# Mutating a minibinder against a Burkholderiaceae RES domain-containing protein

Target sequence: MNVAVEANLDAPIAVDVVLVRTPQLLDALLGLPAAKWFAQRDQMQRDYPKELAIHTYELVPGQRMADQPFPFGGQRAAGVLVFANYQTPGAHRTRLDGSPRKLSLELGDQDLRLSPR

Starting binder sequence: SPKRFVDLIFKLLKLLEDGNYDEFYKLFLSMLEDYSVEELRKALEALSKHGISKEIIDALVILFDRQKKKFKEGKVNKKNVKDFFKAIVRIANQ

Predicted structure:
């Protein structure tokens, strides 16, 4: 994972990798912007303890981190979402395709994206 | 001097740990005013002698460089600086 030097108005960025086990919960989360996810995630874990798993990275602008193994390897899921806690409004969310062996993210100035590899 | 700057960094971290955010920010701004860009870079690299990883030092160099530019424009944000240093402390303790 690489974080741009001008990312997030010079503030740190929390990144949640969220494994979602039911289609209904996945549909609900696909409607949330990152700000609402981070505001609600503790309550969501309490309400859906078996349907959610969350792995969190805390990153700072300019940080370079080696690609991390996918934290939920081998687990079945309806979907896997990544939320980045940017200060600006927006979805700041992406969905992982398939079952990646490692997590490859680019955190730009105002939004995240998956690395093209 | 690099030694004095290192002492000031640890003083910043102590003020942050104690929750004394106003004195933390005053000290941070004074360091931006008192040190040139080259002095900041040299002094931050001296932190390697105190067990601070290169990843952390590189992040601090970027922070100070960007905040020094913002300081000239009166645009340094107290909350963002505080949050950056808190994140650095959490990362260093992993």
């Amino acid at each position: 994972m690489n974080v741009a030097v001008e990312a997030n108005l010079d503030a740190p960025i929390a990144v949640d990798v969220v494994l979602v086990r039911t289609p209904q919960l996945l549909d609900a989360l696909l409607g949330l912007p990152a700000a609402k996810w981070f505001a609600q995630r503790d309550q969501m874990q309490r309400d859906y303890p078996k349907e959610l798993a969350i792995h969190t990275y805390e990153l700072v602008p300019g940080q370079r981190m080696a690609d991390q193994p996918f934290p939920f390897g081998g687990q079945r899921a309806a979907g896997v979402l990544v939320f980045a806690n940017y200060q600006t409004p927006g979805a700041h969310r992406t969905r992982l395709d398939g079952s990646p062996r490692k997590l490859s993210l680019e955190l730009g100035d105002q939004d995240l994206r998956l690395s093209p590899r | 001097s690099p030694k004095r700057f290192v002492d000031l960094i640890f003083k910043l971290l102590k003020l942050l740990e104690d929750g004394n955010y106003d004195e933390f920010y005053k000290l941070f701004l004074s360091m931006l005013e008192d040190y040139s860009v080259e002095e900041l870079r040299k002094a931050l690299e001296a932190l390697s002698k105190h067990g601070i990883s290169k990843e952390i030092i590189d992040a601090l160099v970027i922070l100070f460089d960007r905040q020094k530019k913002k300081f000239k424009e009166g645009k340094v944000n107290k909350k963002n600086v505080k949050d950056f240093f808190k994140a650095i402390v959490r990362i260093a303790n992993q």

The target is a RES domain-containing protein from Burkholderiaceae. Its site includes an N-terminal loop stretch (V5, E6 and L9 to P12), a segment of strand and loop from E58 to Q63, and the loop residue Q87. E6, D10 and E58 supply negative charge, while V5, P12 and V60 offer nonpolar surface. The 94-residue binder meets this site with helices 4 and 5.

All structures and binding outcomes here are computed, and none is measured. Each trial makes one mutation in the parent, meaning the best design so far, and is compared with it.

## 1. R66K

Is the predicted effect of R66K on affinity enhancing, neutral or detrimental?

Prediction: Detrimental. In the parent, R66 on helix 4 lies against the target's E6 and D10 and forms salt bridges with them. With lysine, the binder has no reliable placement. The charge is unchanged, so arginine's broad guanidinium group probably matters for spanning these acids.

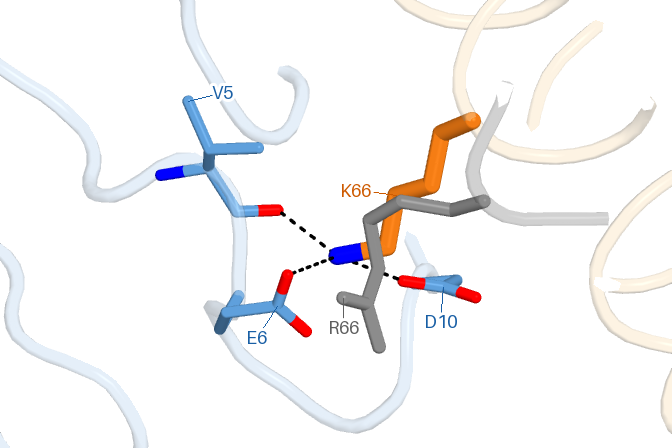
R66K, with the old side chain in gray, the new one in orange, and target residues V5, E6 and D10 in blue. Throughout, dashed lines are the polar contacts of just the one model drawn; some don't hold up in repeat predictions, and the text doesn't count them.

## 2. I91T

In which direction does modelled binding move with I91T?

Prediction: Sharply downward. I91 on helix 5 rests on the target's V60, and the threonine variant settles into no clear binding mode. Threonine is shorter and may fail to reach across that nonpolar surface.

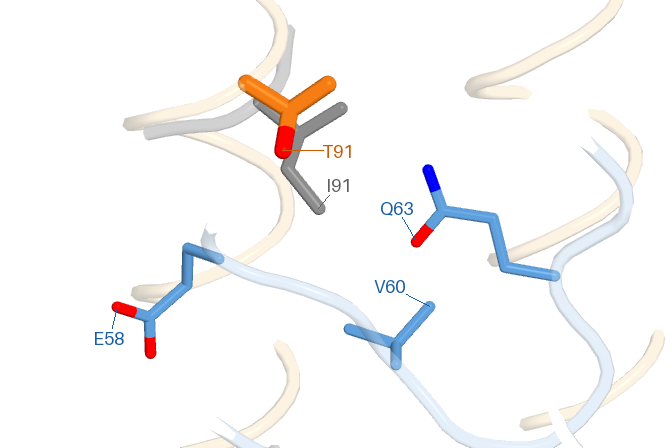
I91T beside target residues E58, V60 and Q63.

## 3. R90A

Is the R90A variant expected to keep, gain or lose binding?

Prediction: Likely to lose binding. R90 on helix 5 lies along the target's E58 and pairs with its charge. Alanine offers neither the reach nor the charge, which may be why the complex becomes uncertain.

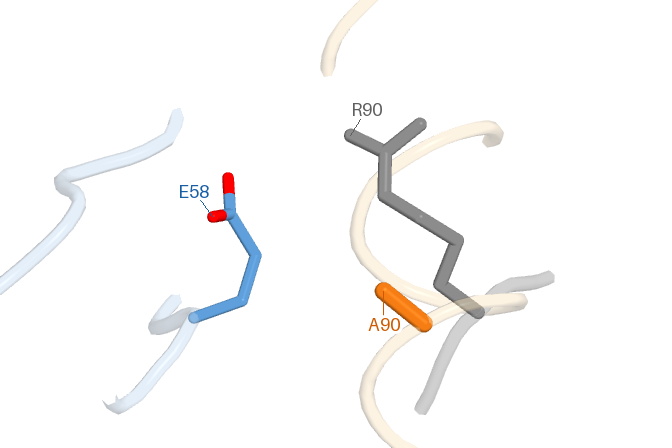
R90A beside target residue E58.

## 4. K70Y

Would K70Y be predicted to mature affinity?

Prediction: No, it erodes affinity severely. K70 on helix 4 forms a salt bridge with the target's D10. Tyrosine replaces a flexible cation with a bulky neutral ring, and no dependable pose emerges, plausibly because the charge pair is gone.

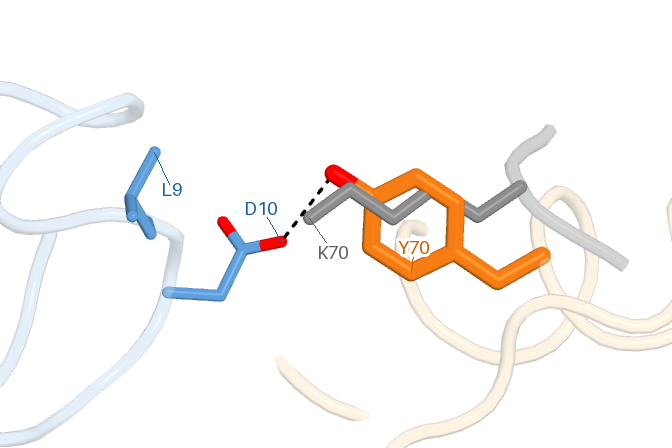
K70Y beside target residues L9 and D10.

## 5. D83G

How should the computed effect of D83G on affinity be classified?

Prediction: Strongly detrimental. D83 on helix 5 sits against the target's P12, whereas the variant cannot be placed with confidence. Glycine removes the side chain and tends to destabilize helices, and either could contribute.

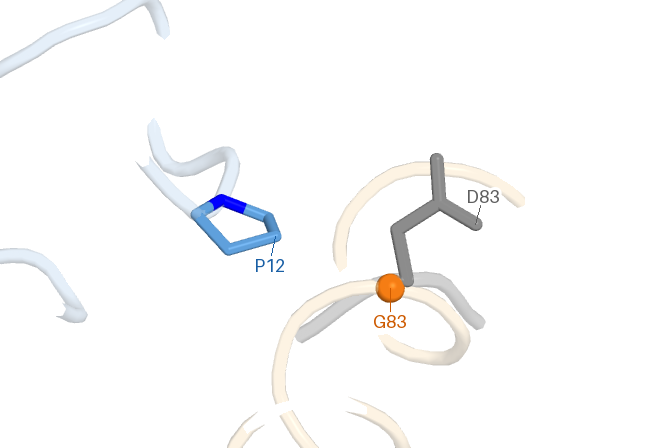
D83G beside target residue P12.

## 6. N80W

Which way does predicted binding shift with N80W?

Prediction: Far downward. N80 on helix 5 hydrogen-bonds to the target's L9 backbone and to its Q87, while tucking against its A11. The variant has no convincing fit. Tryptophan is probably too large for this spot and cannot reproduce the small amide's bonding pattern.

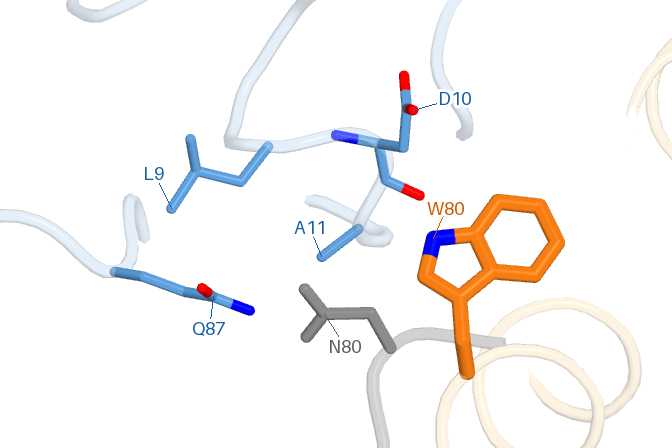
N80W among target residues L9, D10, A11 and Q87.

## 7. N80Q

Should N80Q be expected to keep, gain or lose binding?

Prediction: Likely to lose a great deal. Glutamine retains the amide that N80 presents to the target's L9 backbone and Q87, yet the binding mode is again unresolved. One extra methylene may push that amide out of register, suggesting that length matters as well as polarity.

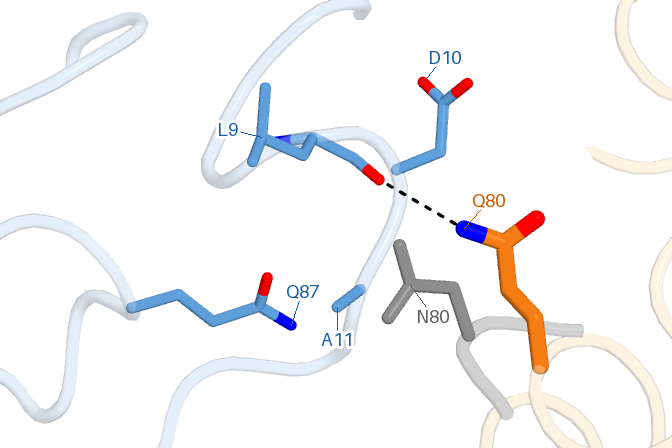
N80Q among target residues L9, D10, A11 and Q87.

## 8. F84D

Would F84D count as affinity-maturing in the model?

Prediction: No, affinity falls steeply. F84 on helix 5 covers the target's V60 and P61, and the variant lacks a trustworthy pose. Aspartate gives up the ring's nonpolar surface and introduces a charge that is probably costly to bury here.

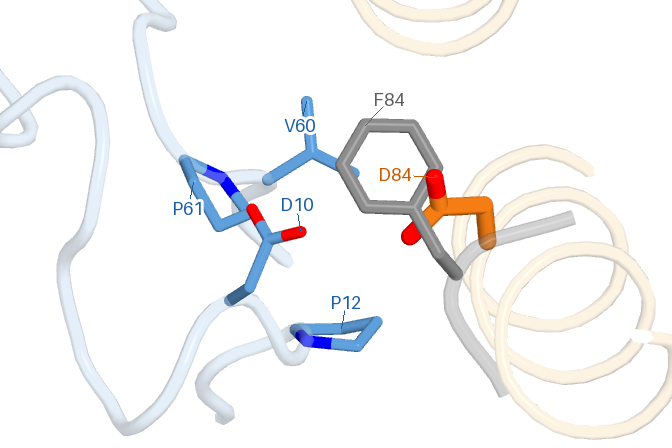
F84D among target residues D10, P12, V60 and P61.

## 9. D83Q

Is D83Q enhancing, neutral or detrimental for predicted affinity?

Prediction: Highly detrimental, so the starting design remains the parent. Glutamine suits helices, yet replacing the aspartate next to the target's P12 again leaves the complex ill defined. Aspartate's short length or its charge may matter, though the contact alone does not explain so large a loss.

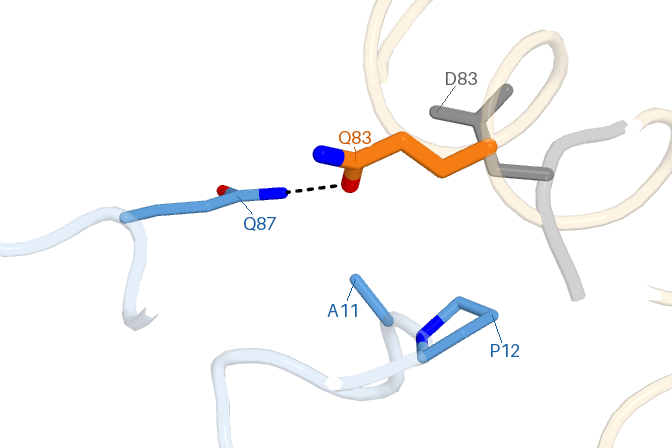
D83Q beside target residues A11, P12 and Q87.

## 10. L63H

Where does computed binding go with L63H?

Prediction: Sharply upward, and the variant becomes the parent. The binder's L63, on helix 4, has no consistent contact with the target, and histidine only grazes the target's D10. So light a contact does not account for the gain. One possibility is that a polar ring suits the edge of this acidic loop better than leucine does.

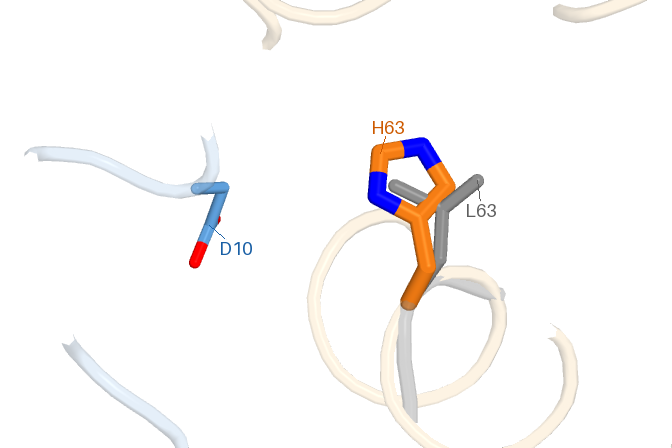
L63H beside target residue D10.

## 11. A87M

Is binding expected to hold, rise or fall with A87M?

Prediction: Likely to fall a long way. The binder's A87, on helix 5, fits against the target's P12 and E58. Methionine keeps those neighbours and also reaches the target's V60. Despite the added contact, its bulk may stop the helix from seating closely.

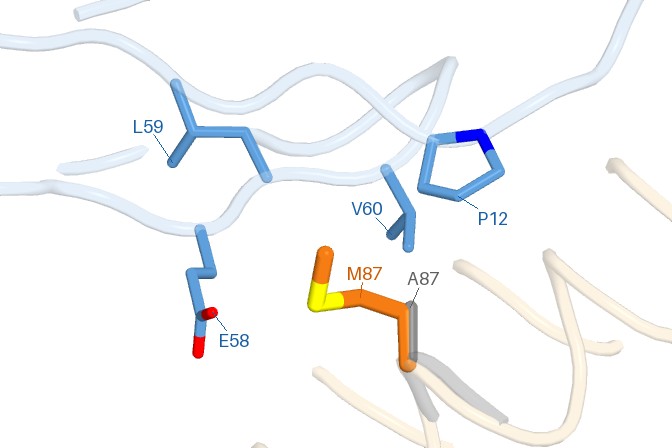
A87M among target residues P12, E58, L59 and V60.

## 12. D83K

Is D83K predicted to be an affinity-maturing mutation?

Prediction: No, it erodes affinity. Lysine preserves the contact with the target's P12 and adds a hydrogen bond to the target's Q87, so the contacts leave the loss unexplained. Together with glycine and glutamine, it suggests a preference for a short acidic side chain here.

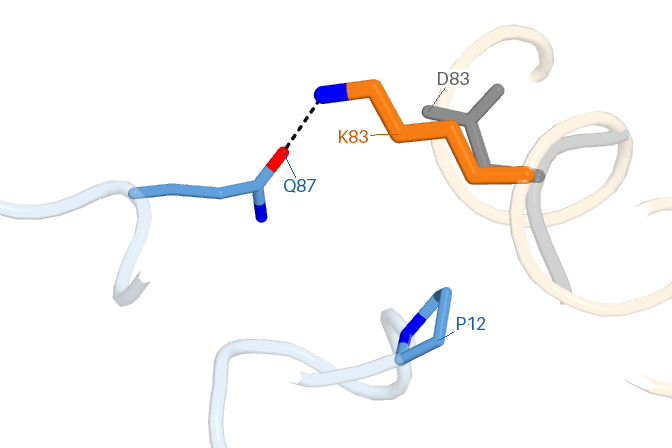
D83K beside target residues P12 and Q87.

## 13. I91K

Which describes the modelled effect of I91K on affinity: enhancing, neutral or detrimental?

Prediction: Enhancing, and I91K joins L63H in the parent. Before this mutation, I91 now only brushes the target's E58, V60 and Q63. Lysine lies across V60 and hydrogen-bonds to the E58 backbone and to Q63. Its long aliphatic stem and polar tip seem to supply the reach that threonine lacks. Elsewhere, the binder's F84 loses contact with the target's P61, and its I88 with the target's V60, but the new interactions apparently outweigh this.

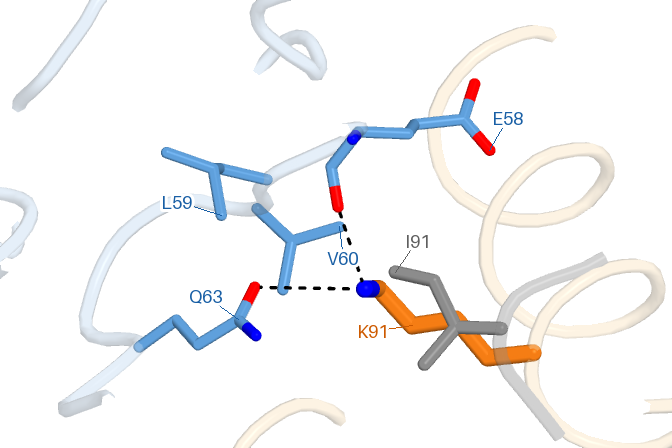
I91K among target residues E58, L59, V60 and Q63.

## 14. K70Q

In which direction does K70Q move predicted binding?

Prediction: Steeply downward. The salt bridge from K70 to the target's D10 gives way to a glancing touch. Glutamine and tyrosine differ greatly in shape but are both neutral, which points to positive charge as the need at this position.

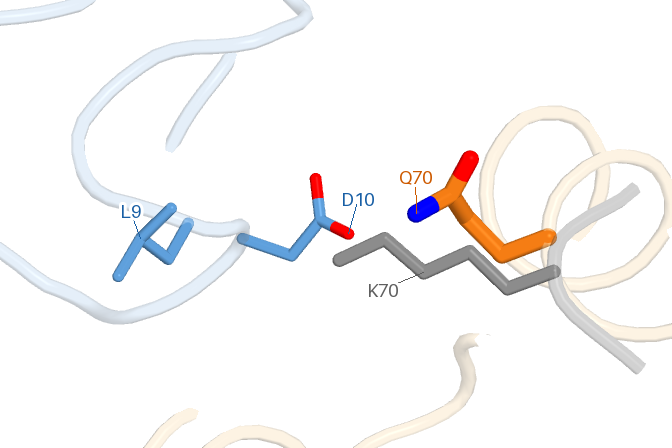
K70Q beside target residues L9 and D10.

## 15. H63F

Is the H63F variant expected to keep, gain or lose binding?

Prediction: Likely to lose heavily. Phenylalanine presses against the target's D10, which the binder's H63 only skims. A nonpolar ring may shield the carboxylate from water without offering a hydrogen bond in return. Histidine also beats leucine, so its polarity probably counts for more than its aromaticity.

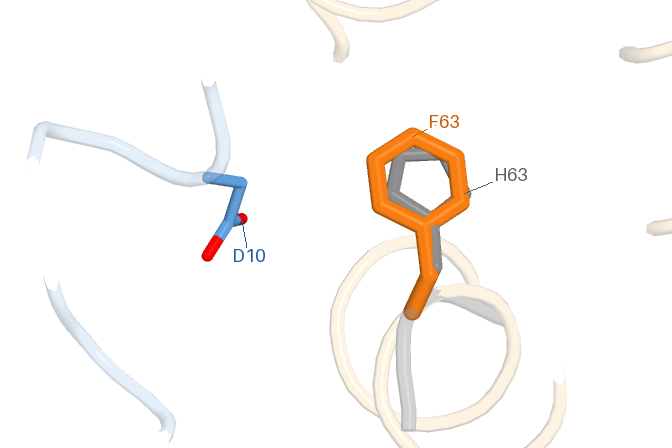
H63F beside target residue D10.

## 16. R90V

Would R90V be expected to mature affinity?

Prediction: No, it erodes affinity greatly. R90 forms a salt bridge with the target's E58, while valine makes no lasting contact with the target. As with alanine, a short uncharged side chain appears unable to serve this acid.

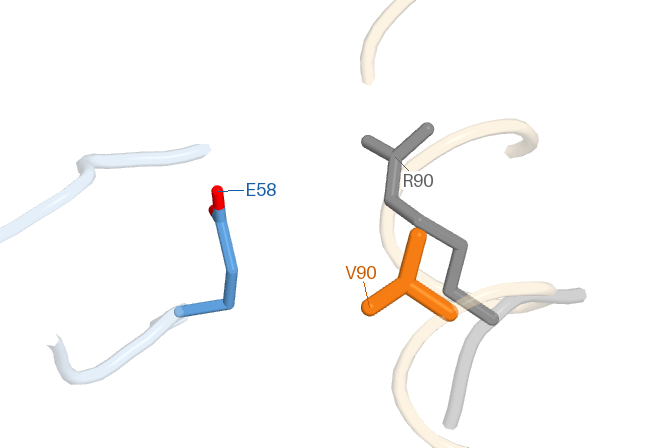
R90V beside target residue E58.

## 17. Q67E

Is the computed effect of Q67E on affinity enhancing, neutral or detrimental?

Prediction: Severely detrimental. Q67 on helix 4 hydrogen-bonds to the target's D10, and the variant yields no reliable complex. Glutamate has nearly the same shape, but it lacks the amide donor and probably repels D10.

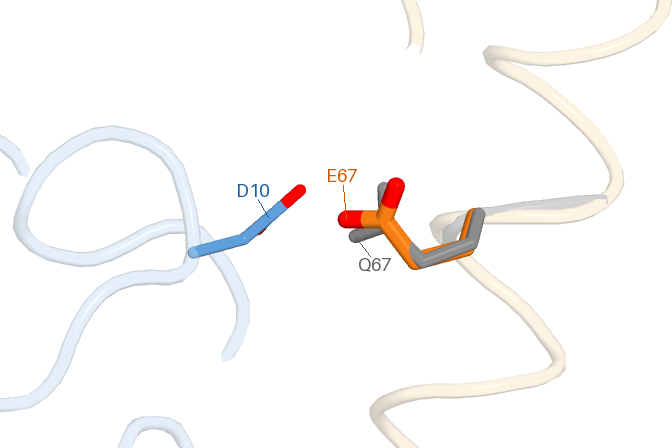
Q67E beside target residue D10, with the variant laid onto the parent's pose.

## 18. A59L

Which way does modelled binding move with A59L?

Prediction: Upward, and the mutation is kept. The binder's A59, on helix 4, scarcely reaches the target's V60. Leucine settles against the target's V60, G62 and Q63, probably filling space that alanine leaves open.

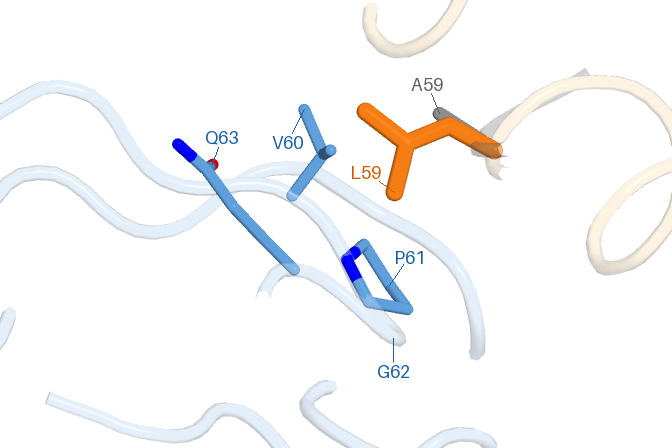
A59L among target residues V60, P61, G62 and Q63.

## The best design and what the target wants

The best design carries A59L, L63H and I91K. It is predicted to bind far better than the start, and its interface is modelled with confidence.

Final binder sequence: SPKRFVDLIFKLLKLLEDGNYDEFYKLFLSMLEDYSVEELRKALEALSKHGISKEIIDLLVIHFDRQKKKFKEGKVNKKNVKDFFKAIVRKANQ

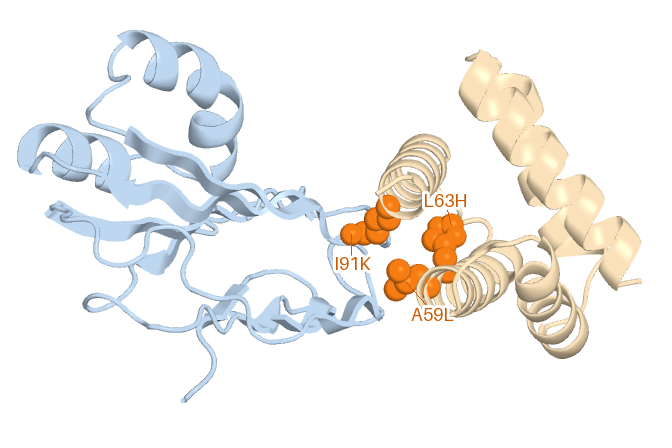
The whole final complex, with the target in pale blue, the binder in pale orange, and the side chains changed by A59L, L63H and I91K as orange spheres.

Around the target's acids, the predictions favor positive charges and hydrogen-bond donors on the binder: R66 facing E6 and D10, Q67 and K70 facing D10, and R90 facing E58. They also favor histidine over leucine or phenylalanine at binder position 63, near D10.

Around the target's V60, they favor nonpolar cover from the binder's L59 and F84, along with a long, polar-tipped K91 that reaches the target's E58 backbone and Q63. Along the target's L9 to P12, they favor compact binder residues: the amide of N80, the acid of D83 and the methyl of A87.

The predictions argue against removing the positive charge at binder positions 70 or 90, placing an acid at 67 or 84, shortening 91, putting glycine at 83, or enlarging 80, 83 or 87. Even the conservative swaps R66K and N80Q are disfavored, so side-chain shape and length appear to matter alongside chemical class.